The target is a PqqD family protein from an Altiarchaeales archaeon, possibly just one domain of it.

Target sequence: MEIKNYLRPVESENSFKLKRDHDVVIAEIHDIEGLRNAIEIVPGDVIAFHMDNRNDFAAWIESIVGCNTLGKALQEIQLNSEDIESTRRKLVEVLDLSISLMKEVLGETKD

Starting binder sequence: DLKLIKKVIKAFKKVVKRKKKEYKKENPGDEEAIKKYNKFIDEVAKIQLEQFFKDYFKYLKKKQ

Folding the sequences together gives this model.
Amino acid sequence: MEIKNYLRPVESENSFKLKRDHDVVIAEIHDIEGLRNAIEIVPGDVIAFHMDNRNDFAAWIESIVGCNTLGKALQEIQLNSEDIESTRRKLVEVLDLSISLMKEVLGETKD
Amino acid sequence: DLKLIKKVIKAFKKVVKRKKKEYKKENPGDEEAIKKYNKFIDEVAKIQLEQFFKDYFKYLKKKQ
Repeated sequence: MEIKNYLRPVESENSFKLKRDHDVVIAEIHDIEGLRNAIEIVPGDVIAFHMDNRNDFAAWIESIVGCNTLGKALQEIQLNSEDIESTRRKLVEVLDLSISLMKEVLGETKD
Repeated sequence: DLKLIKKVIKAFKKVVKRKKKEYKKENPGDEEAIKKYNKFIDEVAKIQLEQFFKDYFKYLKKKQ
């Protein structure tokens, strides 16, 4: 039985362009695990850039990766400009748990 | 395939239990933080289970 594998990497044309500002791309992310790992380590201004009156992480997960429920969950996280580290923790925790559960689904449907 | 659904629910409960246990171990005595974390974990797991059901029903219709 095959259920959609949200952990599968996307094509380079659909990769997430991680930016410090409009002109500075610092990484290209190809899958959800890559996004989670990047959010954990990047400078806080990268997180603030992608969450400036929008949520680029949520948009990519919903529209490109196609995991609508995860996209909606990420969309509920608001940037706390006074404590970006609390926002980082929430983003990482949502992604980390979701990845773990996606791996469980893959493990149960592999056979 | 009720068997598959039960296996996925059981696996989700196992992951949730492990995450809650790890958080409590890392934050001993902070009961308000633990309670908030437990609620958060439950909510995310519920959302992911919903996604699994949506995908599962799509799979069943494709097999018909």

Every structure and outcome here is computed, with effects on binding inferred from models of the complex rather than measured.

## Variant 1: positions 11 and 19

What happens when the binder's first helix takes Ala11His + Lys19Asn?

Result: Predicted binding is much weaker, so the starting design remains the running best. There, Ala11 rests against the target's Glu104, while Lys19 forms a salt bridge with its Asp96 and touches its Leu97. The variant cannot be placed reliably. Histidine may crowd the first site and asparagine may fall short of the second, but their effects cannot be separated.

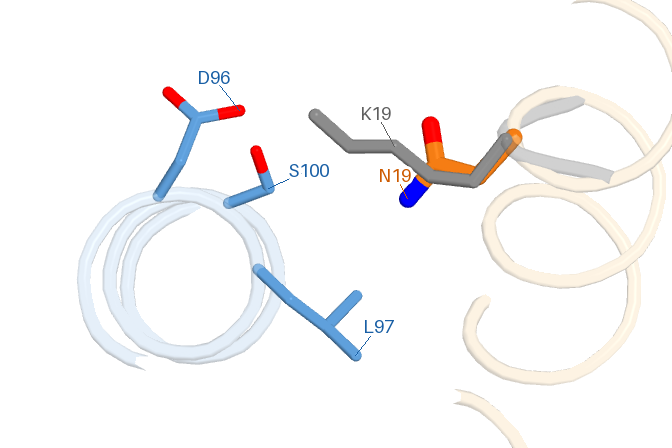
Lys19Asn, overlaid on the earlier pose near the target's Asp96, Leu97 and Ser100, with the old side chain gray, the new one orange and target residues blue. In every panel, a dashed line is a polar contact in that particular model; the text follows the consensus of the predictions, so the two can differ.

## Variant 2: position 12

Can leucine stand in for an aromatic ring in the first helix, as in Phe12Leu?

Result: The variant is less likely to bind, by the model, and is set aside. The binder's Phe12 covers the target's hydrophobic Leu101 and Val105. With leucine no dependable pose emerges, which suggests that size or shape matters here as well as hydrophobicity.

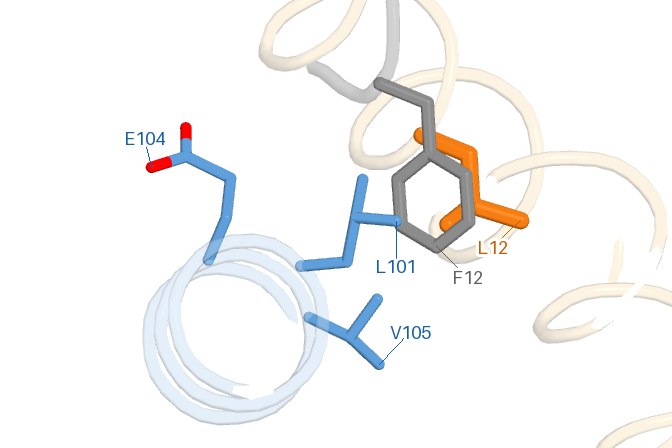
Phe12Leu beside the target's Leu101, Glu104 and Val105.

## Variant 3: position 55

How does the second helix respond to Asp55Thr?

Result: Predicted binding weakens, and Asp55 stays. This binder aspartate lies against the target's Tyr6 and hydrogen-bonds to it. Threonine is also polar, but its branched, neutral side chain may be a poorer partner than a carboxylate. The variant's placement is too uncertain to check.

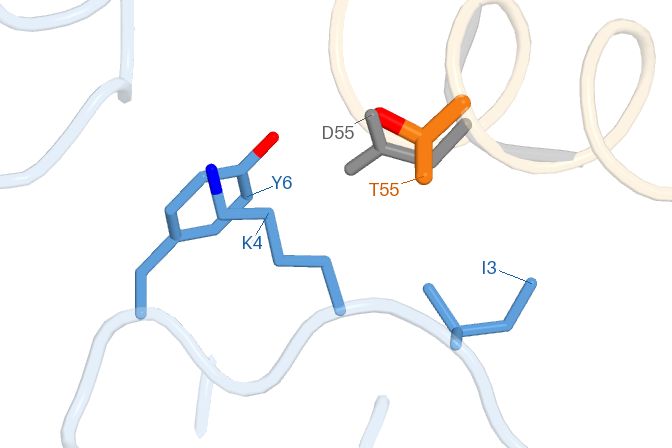
Asp55Thr, overlaid on the earlier pose near the target's Ile3, Lys4 and Tyr6.

## Variant 4: position 12

What does a positive charge do in the first helix, with Phe12Lys?

Result: By the model, this variant is far less likely to bind, and Phe12 is retained. No convincing complex forms. Lysine probably brings a charge that is costly to bury to the spot where the ring covers the target's Leu101 and Val105.

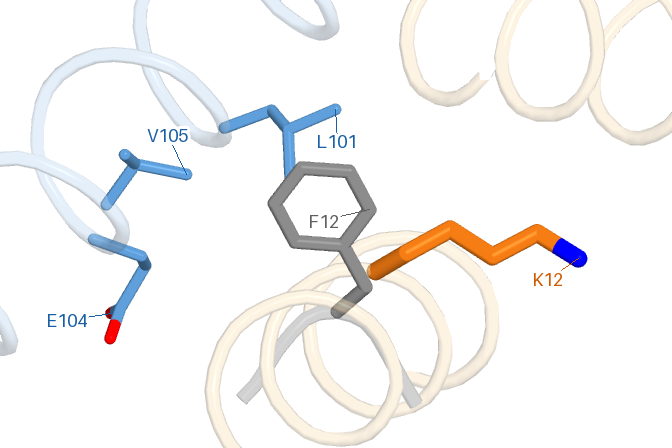
Phe12Lys near the target's Leu101, Glu104 and Val105.

## Variant 5: position 7

What follows from reversing a charge early in the first helix, with Lys7Glu?

Result: Predicted binding is weaker, so the running best stands. The binder's Lys7 lies against the target's Glu108, and glutamate would put two negative charges side by side. Repulsion is a plausible cause, though the variant has no trustworthy pose to confirm it.

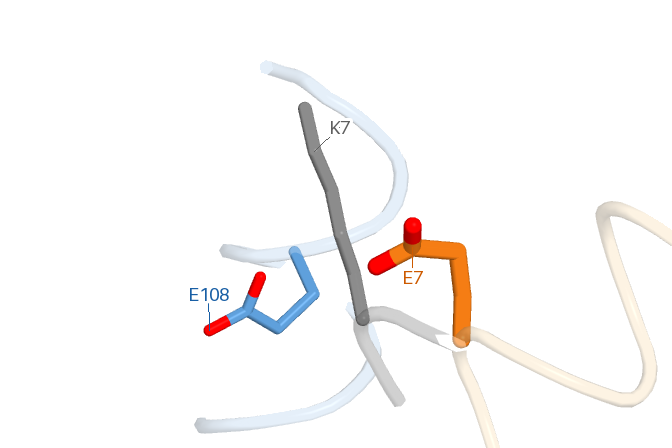
Lys7Glu next to the target's Glu108.

## Variant 6: position 51

Can a polar ring replace an amide in the second helix, with Gln51His?

Result: The substitution makes binding less likely, by the model, and is dropped. The binder's Gln51 hydrogen-bonds to the target's Tyr6 and Thr69 and to the backbone of Asn68 and Thr69, and also touches Cys67. Histidine leaves the pose unresolved, perhaps because a rigid ring cannot present donors and acceptors in the same arrangement.

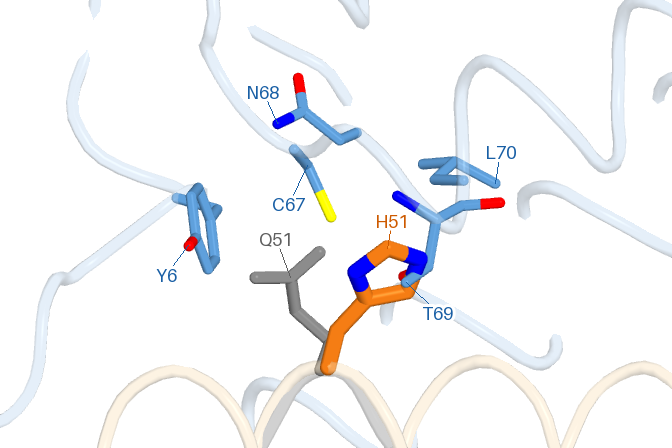
Gln51His, overlaid on the earlier pose among the target's Tyr6, Cys67, Asn68, Thr69 and Leu70.

## Variant 7: position 11

How does Ala11Asn fare in the first helix?

Result: Predicted binding is weaker, and alanine stays. Asparagine keeps alanine's contact with the target's Glu104 and adds a hydrogen bond to it, while the binder's Lys7 gains a salt bridge with Glu108. Hydrophobic contacts shuffle, however: the binder's Phe12 trades the target's Val105 for Leu97, and its Val15 loses Leu101. The larger side chain may shift the helix at a cost the new bonds do not repay.

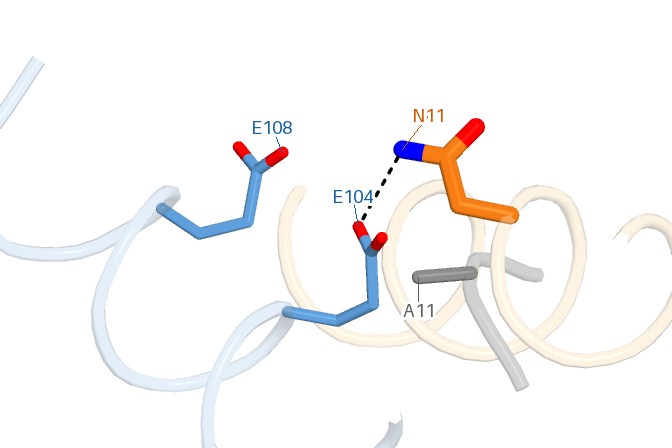
Ala11Asn with the target's Glu104 and Glu108.

## Variant 8: position 11

What about a long, positive side chain at the same site, Ala11Arg?

Result: This variant is also less likely to bind, by the model, and is not kept. Arginine could in principle pair with the target's Glu104, which Ala11 touches, but no reliable pose appears. With histidine, asparagine and arginine all in poorer variants, the site seems to prefer a small residue.

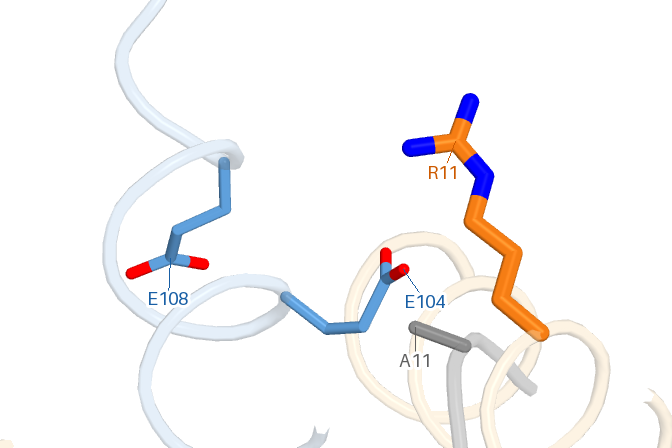
Ala11Arg near the target's Glu104 and Glu108.

## Variant 9: position 51

Does it matter if a second-helix amide is one carbon shorter, as in Gln51Asn?

Result: Predicted binding becomes weaker, so Gln51 remains. The variant's position on the target is uncertain. Asparagine has the same amide but may not reach the target's Tyr6, Asn68 and Thr69 together. Like histidine, it suggests that this network depends on geometry as well as polarity.

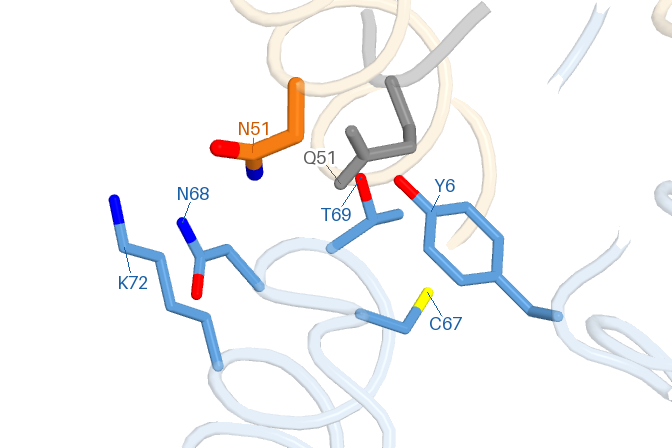
Gln51Asn among the target's Tyr6, Cys67, Asn68, Thr69 and Lys72.

## Variant 10: positions 15 and 51

What comes of changing both helices, with Val15Pro + Gln51Met?

Result: Binding is much less likely, by the model, and neither substitution is adopted. No credible pose is found. The binder's Val15 normally touches the target's Leu101 and Glu104, and proline tends to disrupt a helix. Methionine lacks the amide with which Gln51 bonds to the target's Tyr6, Asn68 and Thr69. Either or both could be responsible.

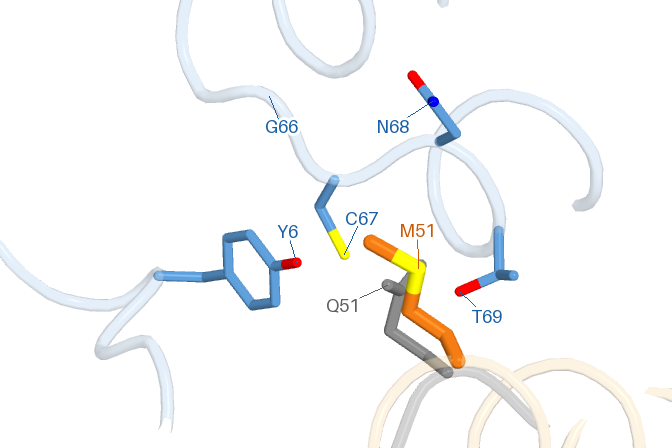
Gln51Met near the target's Tyr6, Gly66, Cys67, Asn68 and Thr69.

## Variant 11: position 48

What does a bulky aromatic residue do in the second helix, with Gln48Trp?

Result: Predicted binding is essentially unchanged, and the starting design remains the running best. The binder's Gln48 touches the target's Ser98 and Leu101 and hydrogen-bonds to Ser98. Tryptophan keeps all this and also reaches Cys67, Thr69, Leu70 and Met102. Elsewhere, the binder's Ile47 loses the target's Thr69, and its Leu4 and Val8 lose Glu108. There is apparently room here, but such losses may offset the gains.

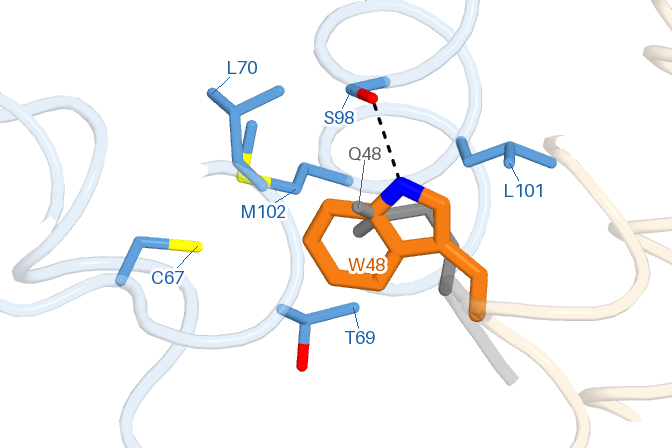
Gln48Trp among the target's Cys67, Thr69, Leu70, Ser98, Leu101 and Met102.

## Variant 12: position 4

What is the effect of Leu4Lys, near the start of the first helix?

Result: Predicted binding is much stronger, and this variant becomes the running best. The binder's Leu4 touches the target's Met1, Glu108 and Thr109. Lysine touches Met1, Ile3 and Thr109 and adds a hydrogen bond to the Met1 backbone, while the binder's Val8 and Ala11 gain contact with the target's Val105. Lysine probably suits this spot because its carbon chain can pack while its charged tip finds polar partners near the target's acidic C-terminal end.

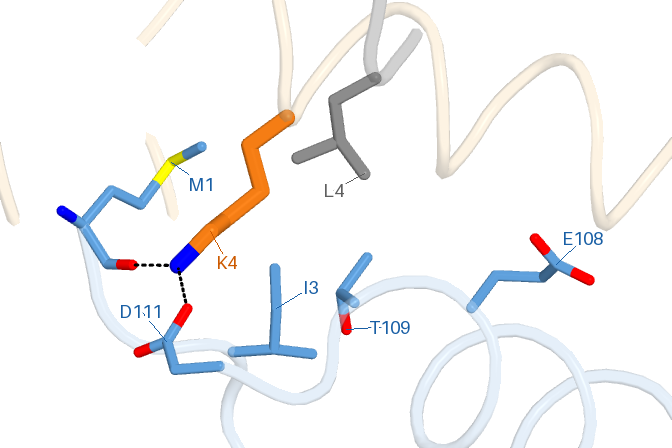
Leu4Lys with the target's Met1, Ile3, Glu108, Thr109 and Asp111.

## Variant 13: position 19

With Lys4 now in the binder, how does Lys19Phe fare farther along the first helix?

Result: The variant is more likely to bind, by the model, and takes over as the running best. The salt bridge to the target's Asp96 disappears, and the ring lies across Asp96, Leu97 and Ser100. The binder's Tyr37 gains a hydrogen bond to the target's Glu93, although its Lys4 loses the bond to Met1. Covering this surface seems worth more than the charge pair, and the short asparagine tried earlier would offer little of either.

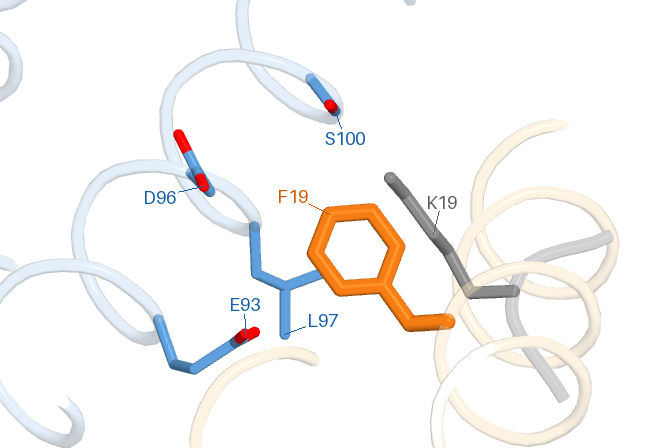
Lys19Phe beside the target's Glu93, Asp96, Leu97 and Ser100.

## Variant 14: position 12

What happens when Phe12Ala trims a first-helix ring to a methyl group?

Result: Predicted binding is far weaker, so Phe12 stays. Alanine only grazes the target's Leu101 and no longer reaches Val105. Farther away, the binder's Gln51 loses its hydrogen bond to the target's Tyr6. Together with leucine and lysine, this points to a need for a large hydrophobic side chain.

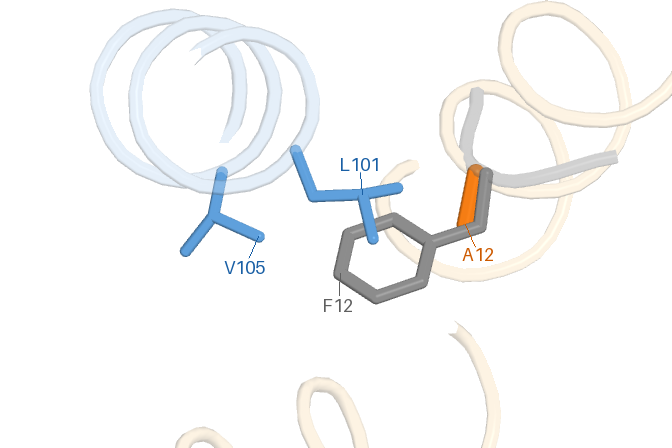
Phe12Ala near the target's Leu101 and Val105.

## Variant 15: position 40

How much does one added hydroxyl matter in the second helix, with Phe40Tyr?

Result: The variant is much less likely to bind, by the model, and is discarded. Both rings touch the target's Val94, and tyrosine gains no hydrogen bond to the target. Burying an unpaired hydroxyl might be costly, but the contacts do not explain so large a decline.

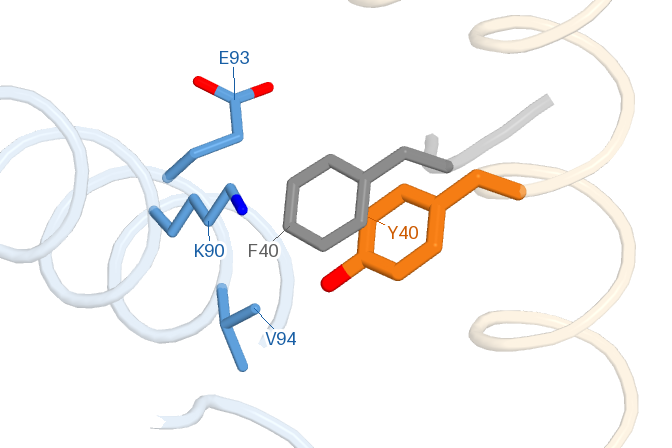
Phe40Tyr beside the target's Lys90, Glu93 and Val94.

## Variant 16: position 55

What does removing a second-helix side chain do, in Asp55Gly?

Result: Predicted binding weakens sharply, and aspartate is retained. In the running best, the binder's Asp55 touches the target's Ile3 and Tyr6 and hydrogen-bonds to Tyr6. Glycine makes no lasting contact and may also loosen the helix. As with threonine, losing the carboxylate is a likely cause.

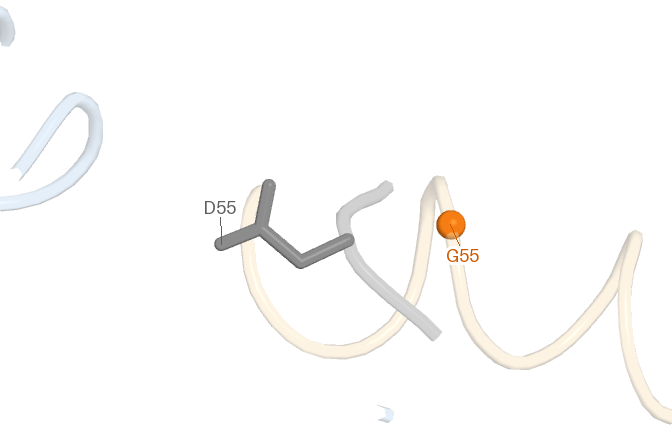
Asp55Gly, with the old binder overlaid on the new pose and no target residue close enough to draw.

## Variant 17: position 4

How does a shorter, neutral residue compare in the first helix, with Lys4Asn?

Result: By the model, binding is far less likely, so lysine stays. In the running best, the binder's Lys4 touches the target's Met1 and forms a salt bridge with its Asp111. Asparagine keeps only the Met1 contact, suggesting that reach and positive charge matter more here than polarity alone.

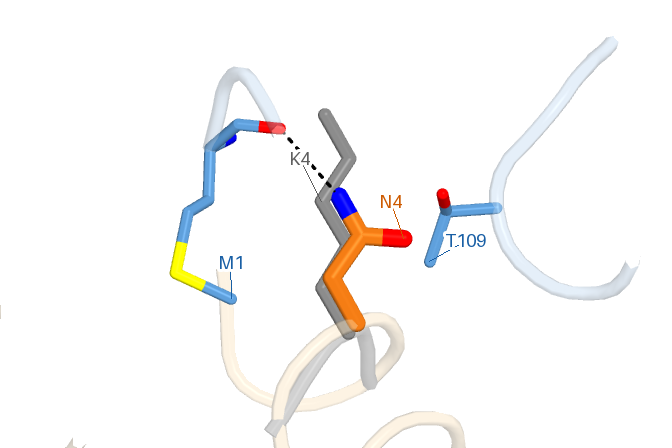
Lys4Asn near the target's Met1 and Thr109, with the old binder overlaid on the new pose.

## Variant 18: positions 48 and 57

What do two second-helix substitutions, Gln48Met + Phe57Leu, do together?

Result: Predicted binding is stronger, and both pass into the new running best. Methionine keeps glutamine's contacts with the target's Ser98 and Leu101 and extends to Cys67, Leu70 and Met102. Binder position 57 has no persistent target contact before or after. A flexible chain may fit this largely hydrophobic pocket better than rigid tryptophan, but neither substitution is tested alone, so the credit cannot be assigned.

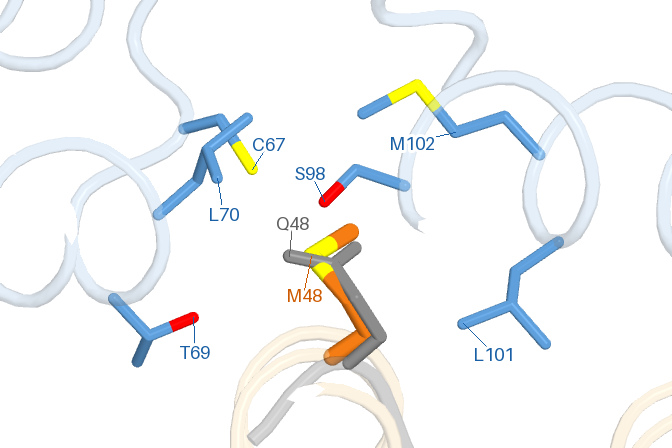
Gln48Met among the target's Cys67, Thr69, Leu70, Ser98, Leu101 and Met102.

## Variant 19: positions 4 and 20

What happens when two first-helix lysines are replaced, in Lys4Leu + Lys20Gln?

Result: Predicted binding is much weaker, and the running best holds. Leucine touches the target's Met1, Ile3 and Thr109 but loses lysine's hydrogen bond to the Met1 backbone and its salt bridge with Asp111. Neither residue at binder position 20 steadily contacts the target. The earlier single substitutions make position 4 the likelier cause, though Lys20Gln may contribute.

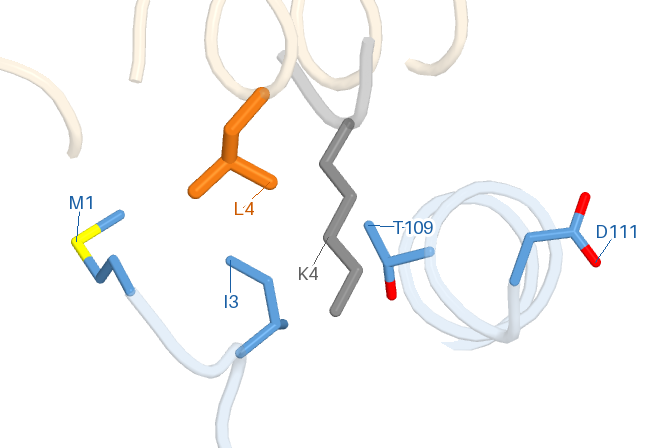
Lys4Leu with the target's Met1, Ile3, Thr109 and Asp111.

## What the target wants from a binder

The best design overall is variant 18, carrying Leu4Lys + Lys19Phe + Gln48Met + Phe57Leu. Its modelled interface is confident, and its predicted binding is much stronger than the starting design's.

Final binder sequence: DLKKIKKVIKAFKKVVKRFKKEYKKENPGDEEAIKKYNKFIDEVAKIMLEQFFKDYLKYLKKKQ

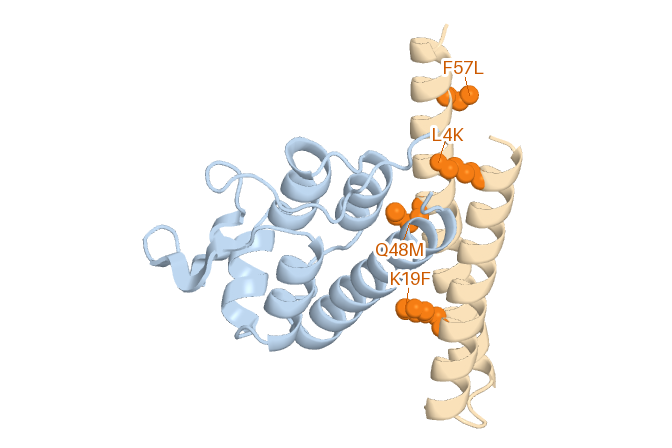
The whole final complex, with the target pale blue, the binder pale orange and side chains that differ from the start as orange spheres.

The predictions favor hydrophobic cover along the target helix bearing Val94, Leu97, Leu101 and Val105. On the binder, that means phenylalanine at 12, 19 and 40, supported by Val8, Val15, Ile41 and Val44, with a small alanine at 11. Methionine at 48 fills the pocket by the target's Leu70 and Met102, though its benefit is seen only alongside Phe57Leu.

Around that core, they favor polar side chains of particular length and charge. The binder's Lys4 reaches the target's Met1 backbone and Asp111, its Gln51 bonds to Tyr6, Asn68 and Thr69, and its Asp55 also bonds to Tyr6.

The models argue against a smaller or charged residue at binder position 12, a larger one at 11, glutamate at 7, tyrosine at 40, and replacing Lys4, Gln51 or Asp55. Proline within a helix is also suspect, although it is tested only in combination.